# Nanobody variants against a Bacteroidales DUF4248 domain-containing protein

Target, a DUF4248 domain-containing protein from Bacteroidales: MKNSNCETMGDEAEELPVHPYSKSELARAYAPEIGDRSALNRLSRWMRRNEELYSALLQTGYRPTQQIFTCKQVGLIFEYLGRP

Starting nanobody, numbered sequentially along the chain: QVQLVESGGGLVQAGGSLRLACIASGRTSSLIIVAWFRQAPGKEREFVAAIHLLLGKTYYGESVKGRFTISRDNAKNTVYLQMNRLKPEDTAVYFCAAARRWNRDLPDPSKYVFWGQGTQVTVSS

A model of the two together, with the target as the first chain:
């Protein structure tokens, strides 16, 4: 049986599991050395510039005004950008 | 779509250094990873190094670890391979390759979508 929830992710080693995150949480994970606003802008830019990723996110119902990424959206981000 | 052009190859004495550049043009904004591979005559293509373009993380093949350094200049869409303490065994054609998705199997050439034409590096003894 297919288990489609977040529980199946993050099994090897390192780290950040597939879970809902706020945009700021995930942006900080990708760029811990800069301020939150700059980190958010960088992640947003990388998401928009990756045409396959952004199209997939939009198909999940993603909107730029969202504050929280869903499990599915986080899974897509990790698939395309790699885990932070 | 995306074109990769290598430069900086040439002839160098053993113990010497060279710096290769991989310059990307076209629709580069979605690239996530750039890697260097090399192929010596009669041998299989070998993974050399890779860099994650967003995170800056670097990865190296066993035979070059400690001698080669991969780096990036995202403003110039360029990835560099600094090769130090070169050995005759490093003689090969060096290719840069790129992908739009992250993958864990970095040495697998089939995971890379875009390839340069290659630049010759020859290390004489």
């Amino acid at each position: 049986m297919k288990n489609s929830n977040c529980e199946t992710m993050g099994d090897e080693a390192e780290e950040l599991p597939v879970h809902p995150y706020s945009k700021s949480e995930l942006a900080r994970a990708y760029a811990p050395e800069i301020g939150d606003r700059s980190a958010l802008n960088r992640l947003s830019r990388w998401m928009r510039r990756n045409e396959e990723l952004y199209s997939a996110l939009l198909q999940t119902g993603y909107r730029p005004t969202q504050q929280i990424f869903t499990c599915k959206q986080v899974g897509l981000i990790f698939e395309y950008l790699g885990r932070p | 779509q995306v074109q990769l052009v290598e430069s900086g190859g040439g002839l160098v004495q053993a113990g010497g250094s060279l710096r290769l550049a991989c310059i990307a043009s076209g629709r580069t904004s979605s690239l996530i990873i750039v890697a260097w591979f090399r192929q010596a005559p009669g041998k299989e293509r070998e993974f050399v190094a890779a860099i994650h373009l967003l995170l800056g993380k670097t990865y190296y093949g066993e035979s070059v670890k400690g001698r080669f350094t991969i780096s990036r200049d995202n403003a110039k869409n360029t990835v560099y391979l600094q090769m130090n303490r070169l050995k005759p065994e490093d003689t090969a054609v060096y290719f840069c390759a790129a992908a739009r998705r992250w993958n864990r199997d970095l040495p697998d050439p089939s995971k890379y979508v875009f390839w340069g034409q290659g630049t010759q590096v020859t290390v004489s003894s």

All structures and binding effects described here were computed, and none was measured.

## R27P and S29A

With R27P and S29A in CDR1, the variant scored level with the starting design, which was kept. Neither arginine nor proline at binder position 27 held a lasting contact, and Ala29 rested against the target's Arg49 as serine had, so the pair apparently cost the interface little.

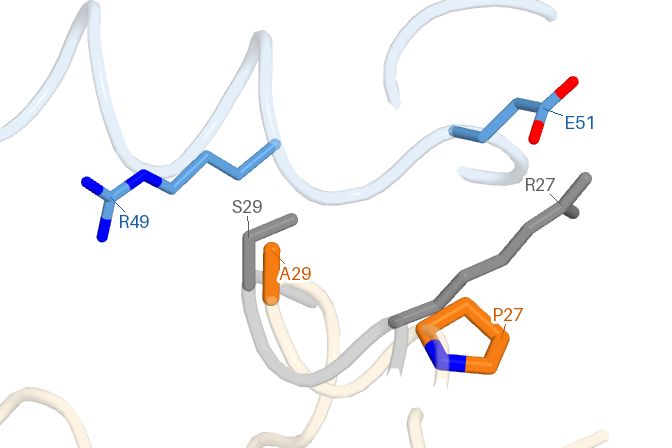
S29A and R27P near the target's Arg49 and Glu51, with old side chains gray, new ones orange and target residues blue. The close-ups each come from a single predicted structure, whose polar contacts are dashed; a bond that most other predictions lack is treated as absent in the text.

## I32M and W102R

Combining I32M in CDR1 with W102R in CDR3 gave a far lower predicted affinity than the start. The binder's Ile32 had leaned on the target's Leu81, while Trp102 covered Gly82 and made a main-chain hydrogen bond with Tyr80. The variant could not be placed reliably, leaving no new contacts to interpret. Exchanging a broad aromatic ring for a flexible, charged chain was a plausible cause, though methionine may have contributed.

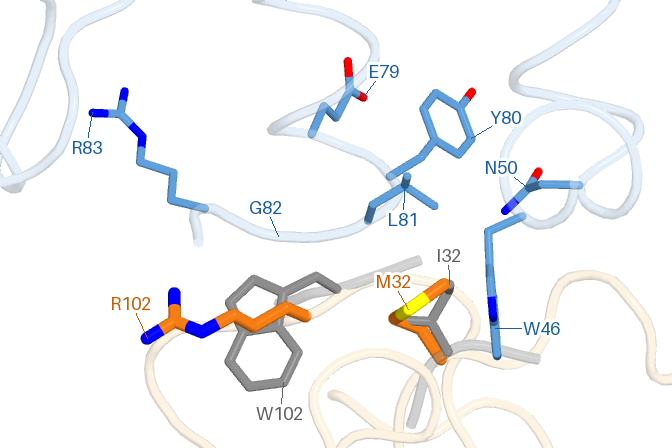
W102R and I32M beside the target's Trp46, Tyr80, Leu81 and Gly82.

## S29R and L54I

The variant carrying S29R in CDR1 and L54I in CDR2 ranked far lower than the start. The binder's Ser29 and Leu54 had touched the target's Arg49 and Trp46, respectively. No dependable model of the complex emerged, so charge repulsion at Arg49 and a poor fit for the beta-branched isoleucine remained conjectures.

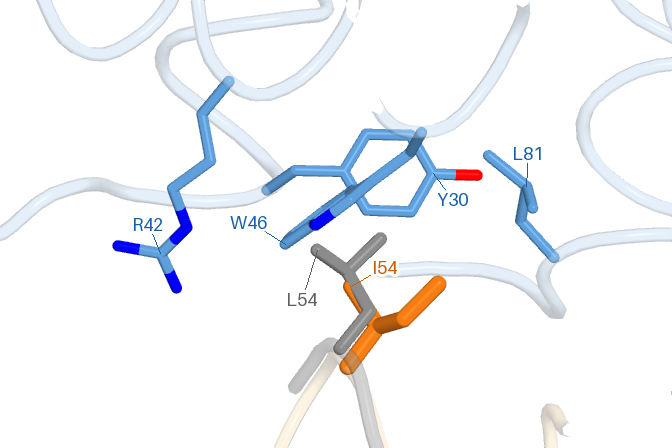
L54I among the target's Tyr30, Arg42, Trp46 and Leu81.

## L54F and R101K

L54F in CDR2 and R101K in CDR3 together scored above the start, and this variant became the best design so far. Where leucine had reached only the target's Trp46, Phe54 also met Tyr30, Arg42, Leu43 and Leu81, and its backbone hydrogen-bonded to Arg42. Lys101 kept the salt bridge to the target's Glu79 and still lay along Tyr80, though without arginine's hydrogen bond.

Elsewhere, the binder's Leu53 gained contact with Trp46, and its Lys57 lost a hydrogen bond to the target's Pro84. Fuller coverage of a largely hydrophobic patch by the phenyl ring seemed the likeliest benefit, but the substitutions were not separated.

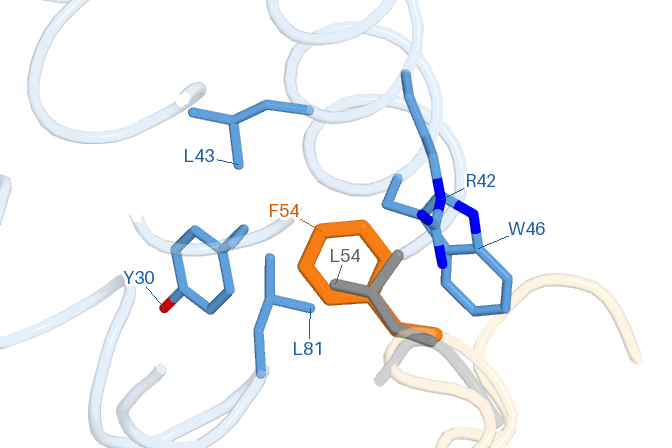
L54F among the target's Tyr30, Arg42, Leu43, Trp46 and Leu81.

## K57R and R100K

Predicted affinity was higher with K57R in CDR2 and R100K in CDR3, and both were carried forward. Lys57 had only grazed the target's Pro84, whereas arginine, longer and richer in hydrogen-bond donors, bonded to the backbone of Arg83 and Pro84. Lys100 preserved a backbone hydrogen bond to the target's Asn50 and a salt bridge to Glu52. The new bonds from position 57 may explain the gain, which came even though the binder's Arg104 now sat near the target's like-charged Arg83.

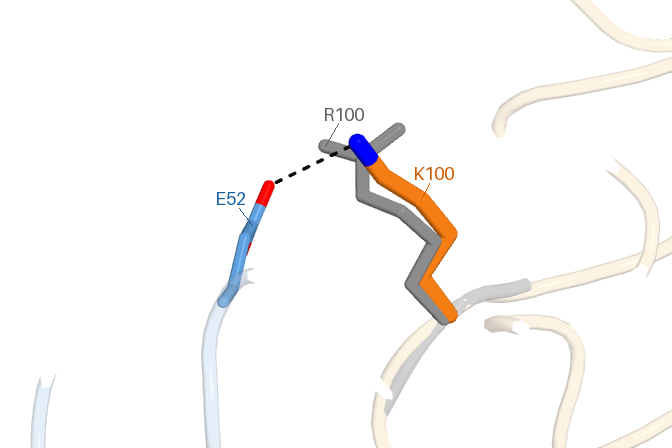
R100K beside the target's Glu52.

## S29E and K101H

A variant with S29E and K101H was far inferior by the score to the best design so far. The binder's Ser29 had been hydrogen-bonded to the target's Arg49, but glutamate scarcely reached that residue despite its complementary charge. His101 stayed against the target's Tyr80 and lost the Glu79 salt bridge, as expected of a shorter, mostly neutral side chain. Either loss could have mattered.

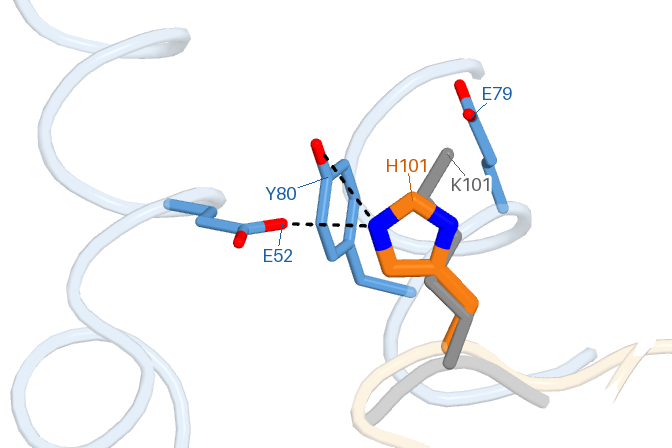
K101H near the target's Glu52, Glu79 and Tyr80.

## I33V and N103S

I33V in CDR1 with N103S in CDR3 ranked higher, making this the best design so far. Neither position engaged the target persistently before or after. The binder's Ser30, however, gained hydrogen bonds to the backbone of the target's Arg49 and Glu51. The smaller side chains may have let the loops settle differently, but direct contacts did not explain the result.

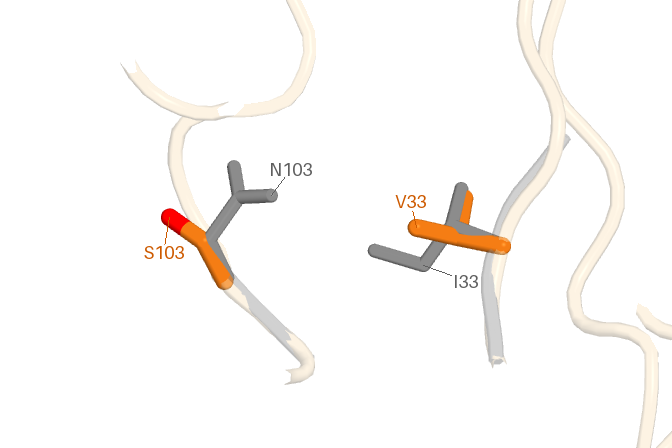
I33V and N103S, with no target residue close enough to be drawn.

## K101R and W102F

The CDR3 pair K101R and W102F scored far below the best design so far. Arg101 kept the salt bridge to the target's Glu79 and added a hydrogen bond to Tyr80. Phe102 retained the main-chain bond to Tyr80 and the contact with Gly82 but, being smaller than tryptophan, no longer reached Leu81. The binder's Ser30 also lost its bonds to Arg49 and Glu51. Reduced hydrophobic coverage was one possible cause.

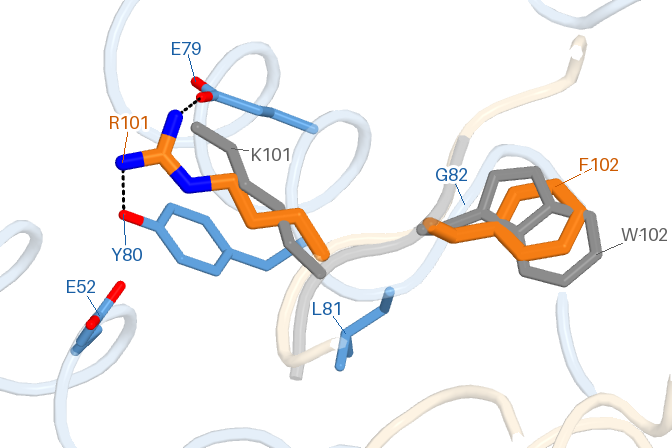
W102F and K101R near the target's Glu79, Tyr80, Leu81 and Gly82.

## L53Y and K101R

Pairing L53Y in CDR2 with K101R lowered predicted affinity sharply. Locally, little looked amiss: Tyr53 met the target's Trp46 as leucine had, and Arg101 bridged to both Glu52 and Glu79 while hydrogen-bonding to Tyr80. In CDR1, though, Ser29 and Ser30 lost their bonds to the target's Arg49, and Ser30 its bond to Asn50. The bulkier residues may have shifted the binder enough to outweigh the added polar contacts.

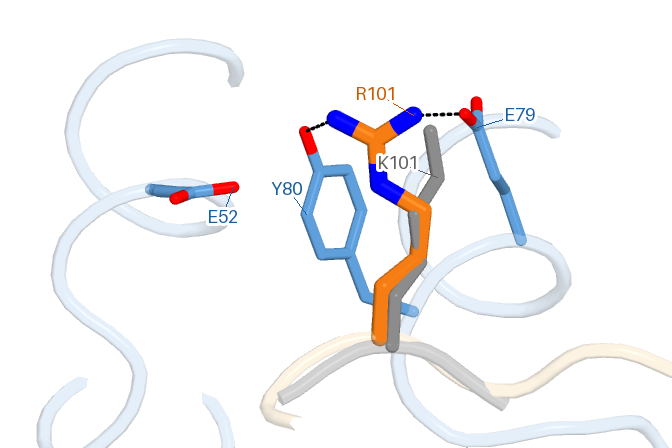
K101R beside the target's Glu52, Glu79 and Tyr80.

## S29G and R104Y

S29G in CDR1 and R104Y in CDR3 left the rank essentially unchanged and were not adopted. Gly29 merely brushed the target's Arg49, and Tyr104 traded a salt bridge with the target's Asp11 for a hydrogen bond to the Arg83 backbone. The binder's Ser30 lost its bonds to Arg49 and Glu51 here too, which suggested that their loss alone need not be costly.

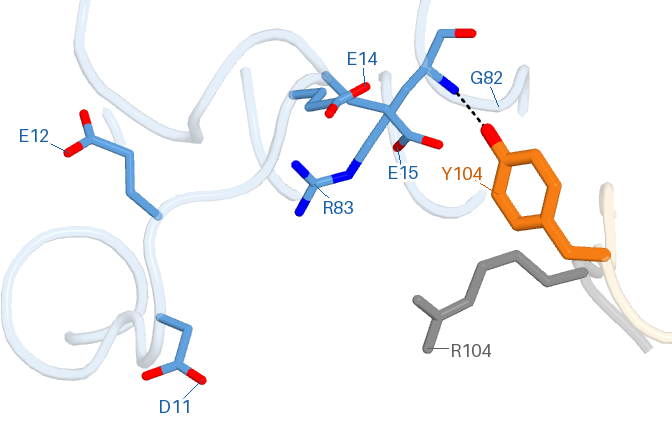
R104Y near the target's Asp11, Glu12, Gly82 and Arg83.

## R27A and L53K

With R27A and L53K, the variant ranked far lower than the best design so far. The binder's Arg27, idle at the start, had by now formed a salt bridge with the target's Glu51, which alanine could not make. Lys53 still lay against the target's Trp46 but brought charge to a nonpolar contact, and the CDR1 serines lost bonds to the backbone of Arg49 and Glu51. Both substitutions were plausible liabilities.

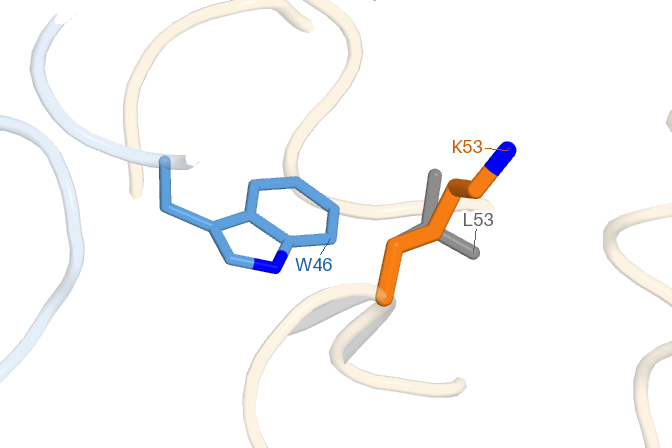
L53K beside the target's Trp46.

## S29N and L55A

S29N in CDR1 and L55A in CDR2 produced a far lower predicted affinity. Asn29 touched the target's Arg49 without serine's hydrogen bond, and Ala55 was too short to do more than skim the target's Tyr30, which leucine had rested on, and Arg42. The binder's Ser30 lost its hydrogen bonds, while Trp102 gained a main-chain bond to the target's Glu79. Since alanine and glycine had been tolerated at position 29, the lost leucine was a reasonable suspect, although asparagine's extra bulk could also have hurt.

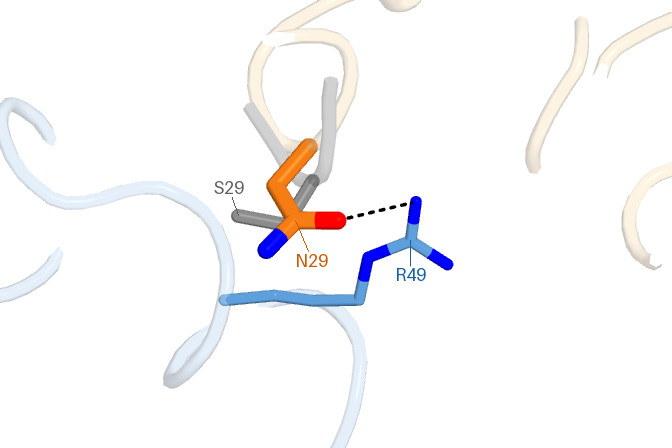
S29N beside the target's Arg49.

## R27K and W102K

The R27K and W102K variant scored far below the best design so far. Lys27 maintained the salt bridge to the target's Glu51. Lys102 kept the main-chain bond to Tyr80 and the Gly82 contact but lost Leu81, as phenylalanine had, and the binder's Ser30 let go of Arg49 and Asn50. The pattern suggested that tryptophan's large ring mattered beyond the backbone bond.

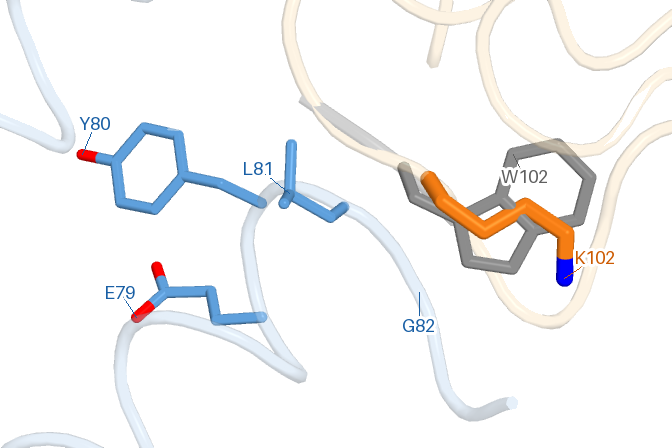
W102K near the target's Glu79, Tyr80, Leu81 and Gly82.

## L31F and F54Y

L31F in CDR1 together with F54Y in CDR2 was inferior by the score. Leu31 had glanced off the target's Trp46, and phenylalanine found no stable partner. Tyr54 kept Trp46 and Leu81 but lost the target's Tyr30, Arg42 and Leu43, perhaps because its hydroxyl fitted poorly there. The binder's Leu55 took up contact with Trp46 as Ile32 and Leu53 lost it, and Ser30 gave up its bond to Arg49.

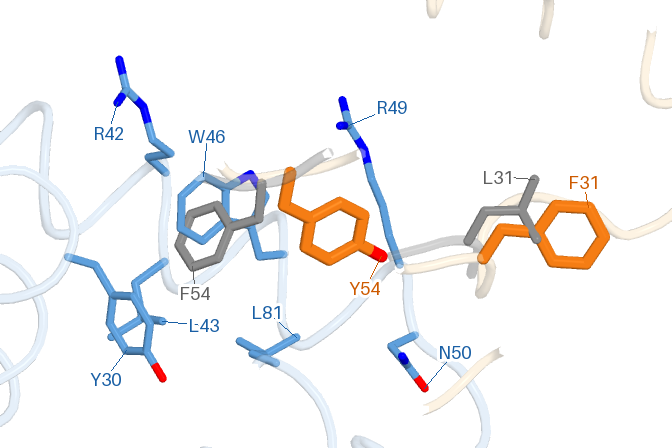
F54Y and L31F near the target's Tyr30, Arg42, Leu43, Trp46 and Leu81.

## R27K and K101I

Predicted affinity was lower with R27K and K101I. Lys27 again paired with the target's Glu51. Ile101 lay against Glu79 and Tyr80 but had no charge for the salt bridge, and the binder's Ser30 lost its bonds to Arg49 and Glu51. The missing ion pair probably contributed, although R27K was never tested alone.

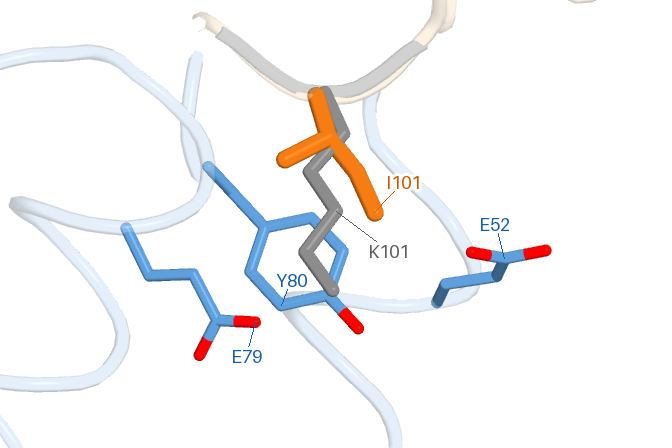
K101I near the target's Glu52, Glu79 and Tyr80.

## F54L and K101R

F54L and K101R, which restored the starting residues at both positions, ranked lower than the best design so far. Leu54 again reached only the target's Trp46, now joined by the binder's Leu55, while Arg101 held Glu79 and Tyr80. The CDR1 serines lost bonds to the target's Arg49 and Asn50. This supported the phenylalanine and lysine combination without dividing the credit between them.

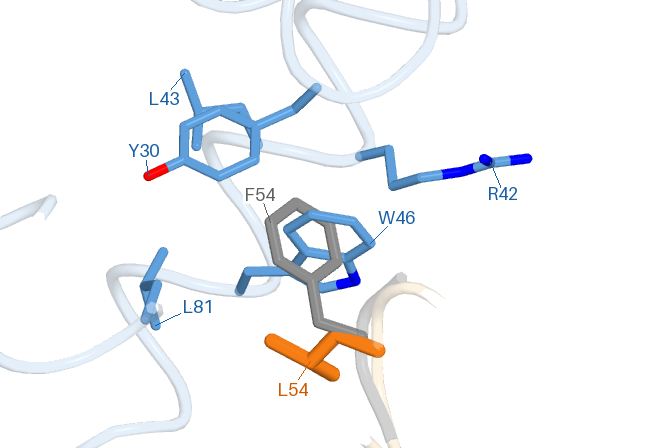
F54L among the target's Tyr30, Arg42, Leu43, Trp46 and Leu81.

## S30R and L53E

Introducing S30R and L53E put the variant far below the best design so far in score. The binder's Arg30 formed a salt bridge with the target's Glu52 but gave up serine's close bonding to Arg49, Asn50 and Glu51. Glu53 remained against the target's Trp46, where a carboxylate would probably be costly to strip of water. The new ion pair evidently did not compensate.

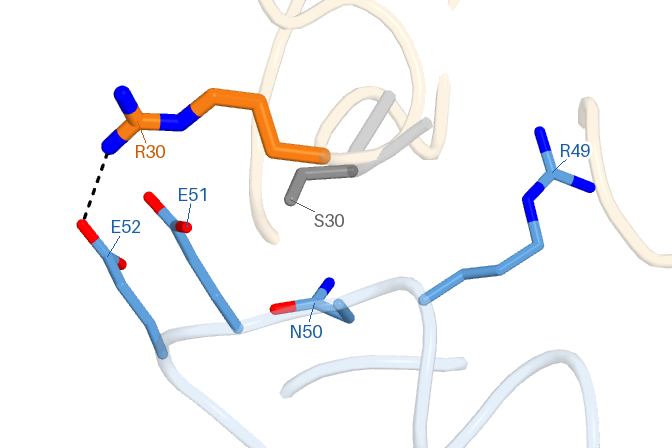
S30R near the target's Arg49, Asn50, Glu51 and Glu52.

## S30D and K101V

The variant with S30D and K101V was far inferior by the score. The binder's Asp30 touched the target's Asn50 but made none of serine's hydrogen bonds, plausibly because a carboxylate cannot donate to backbone carbonyls. Val101 kept contact with the target's Glu79 and Tyr80 without the salt bridge. The binder's Ser29 also lost its bond to Arg49, and Lys100 its bridge to Glu52.

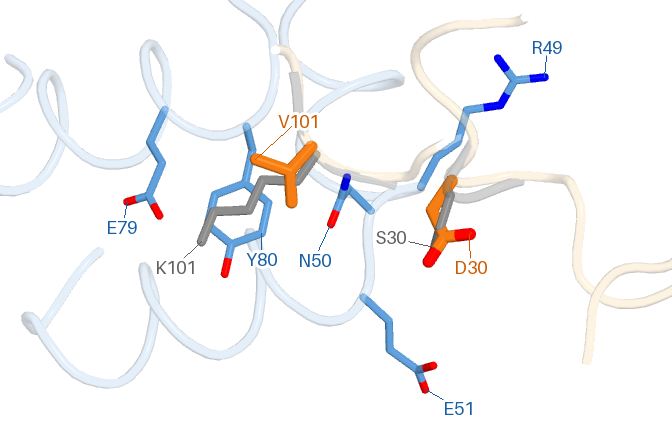
S30D and K101V near the target's Arg49, Asn50, Glu51, Glu79 and Tyr80.

## The final design and what the target wants

The best design overall carried I33V, L54F, K57R, R100K, R101K and N103S. It ranked far higher than the start, and its interface was predicted with confidence.

Final sequence: QVQLVESGGGLVQAGGSLRLACIASGRTSSLIVVAWFRQAPGKEREFVAAIHLFLGRTYYGESVKGRFTISRDNAKNTVYLQMNRLKPEDTAVYFCAAAKKWSRDLPDPSKYVFWGQGTQVTVSS

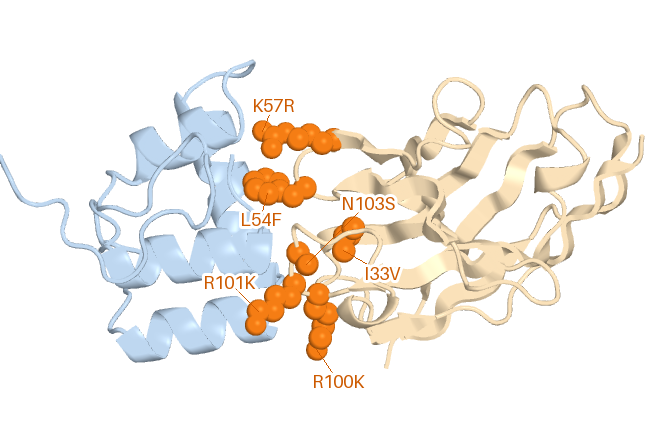
The whole final complex, with the target pale blue, the binder pale orange and side chains that differ from the start as orange spheres.

The predictions favored a hydrophobic center, though paired substitutions left each position's share an inference. The binder's Phe54 spanned the target's Tyr30, Arg42, Leu43, Trp46 and Leu81, flanked by aliphatic Ile32, Leu53 and Leu55. Its Trp102 covered the target's Leu81 and Gly82 while bonding to the Tyr80 backbone.

Around that center, the models favored positive binder side chains facing acidic target residues: Lys101 with Glu79, Lys100 with Glu52 and Arg27 with Glu51. The bridge from Arg104 to Asp11 appeared replaceable. The target's backbone offered further holds, at Arg49 to Glu51 for the binder's small, polar Ser30, at Leu81 for His52, and at Arg83 and Pro84 for Arg57.

In the binder, the predictions argued against replacing Trp102 or Phe54, shortening Leu55, putting charge at position 30 or charge or an aromatic ring at 53, and enlarging position 29. At position 101 they favored lysine over both uncharged residues and arginine, whose extra polar contacts never came with a higher predicted affinity.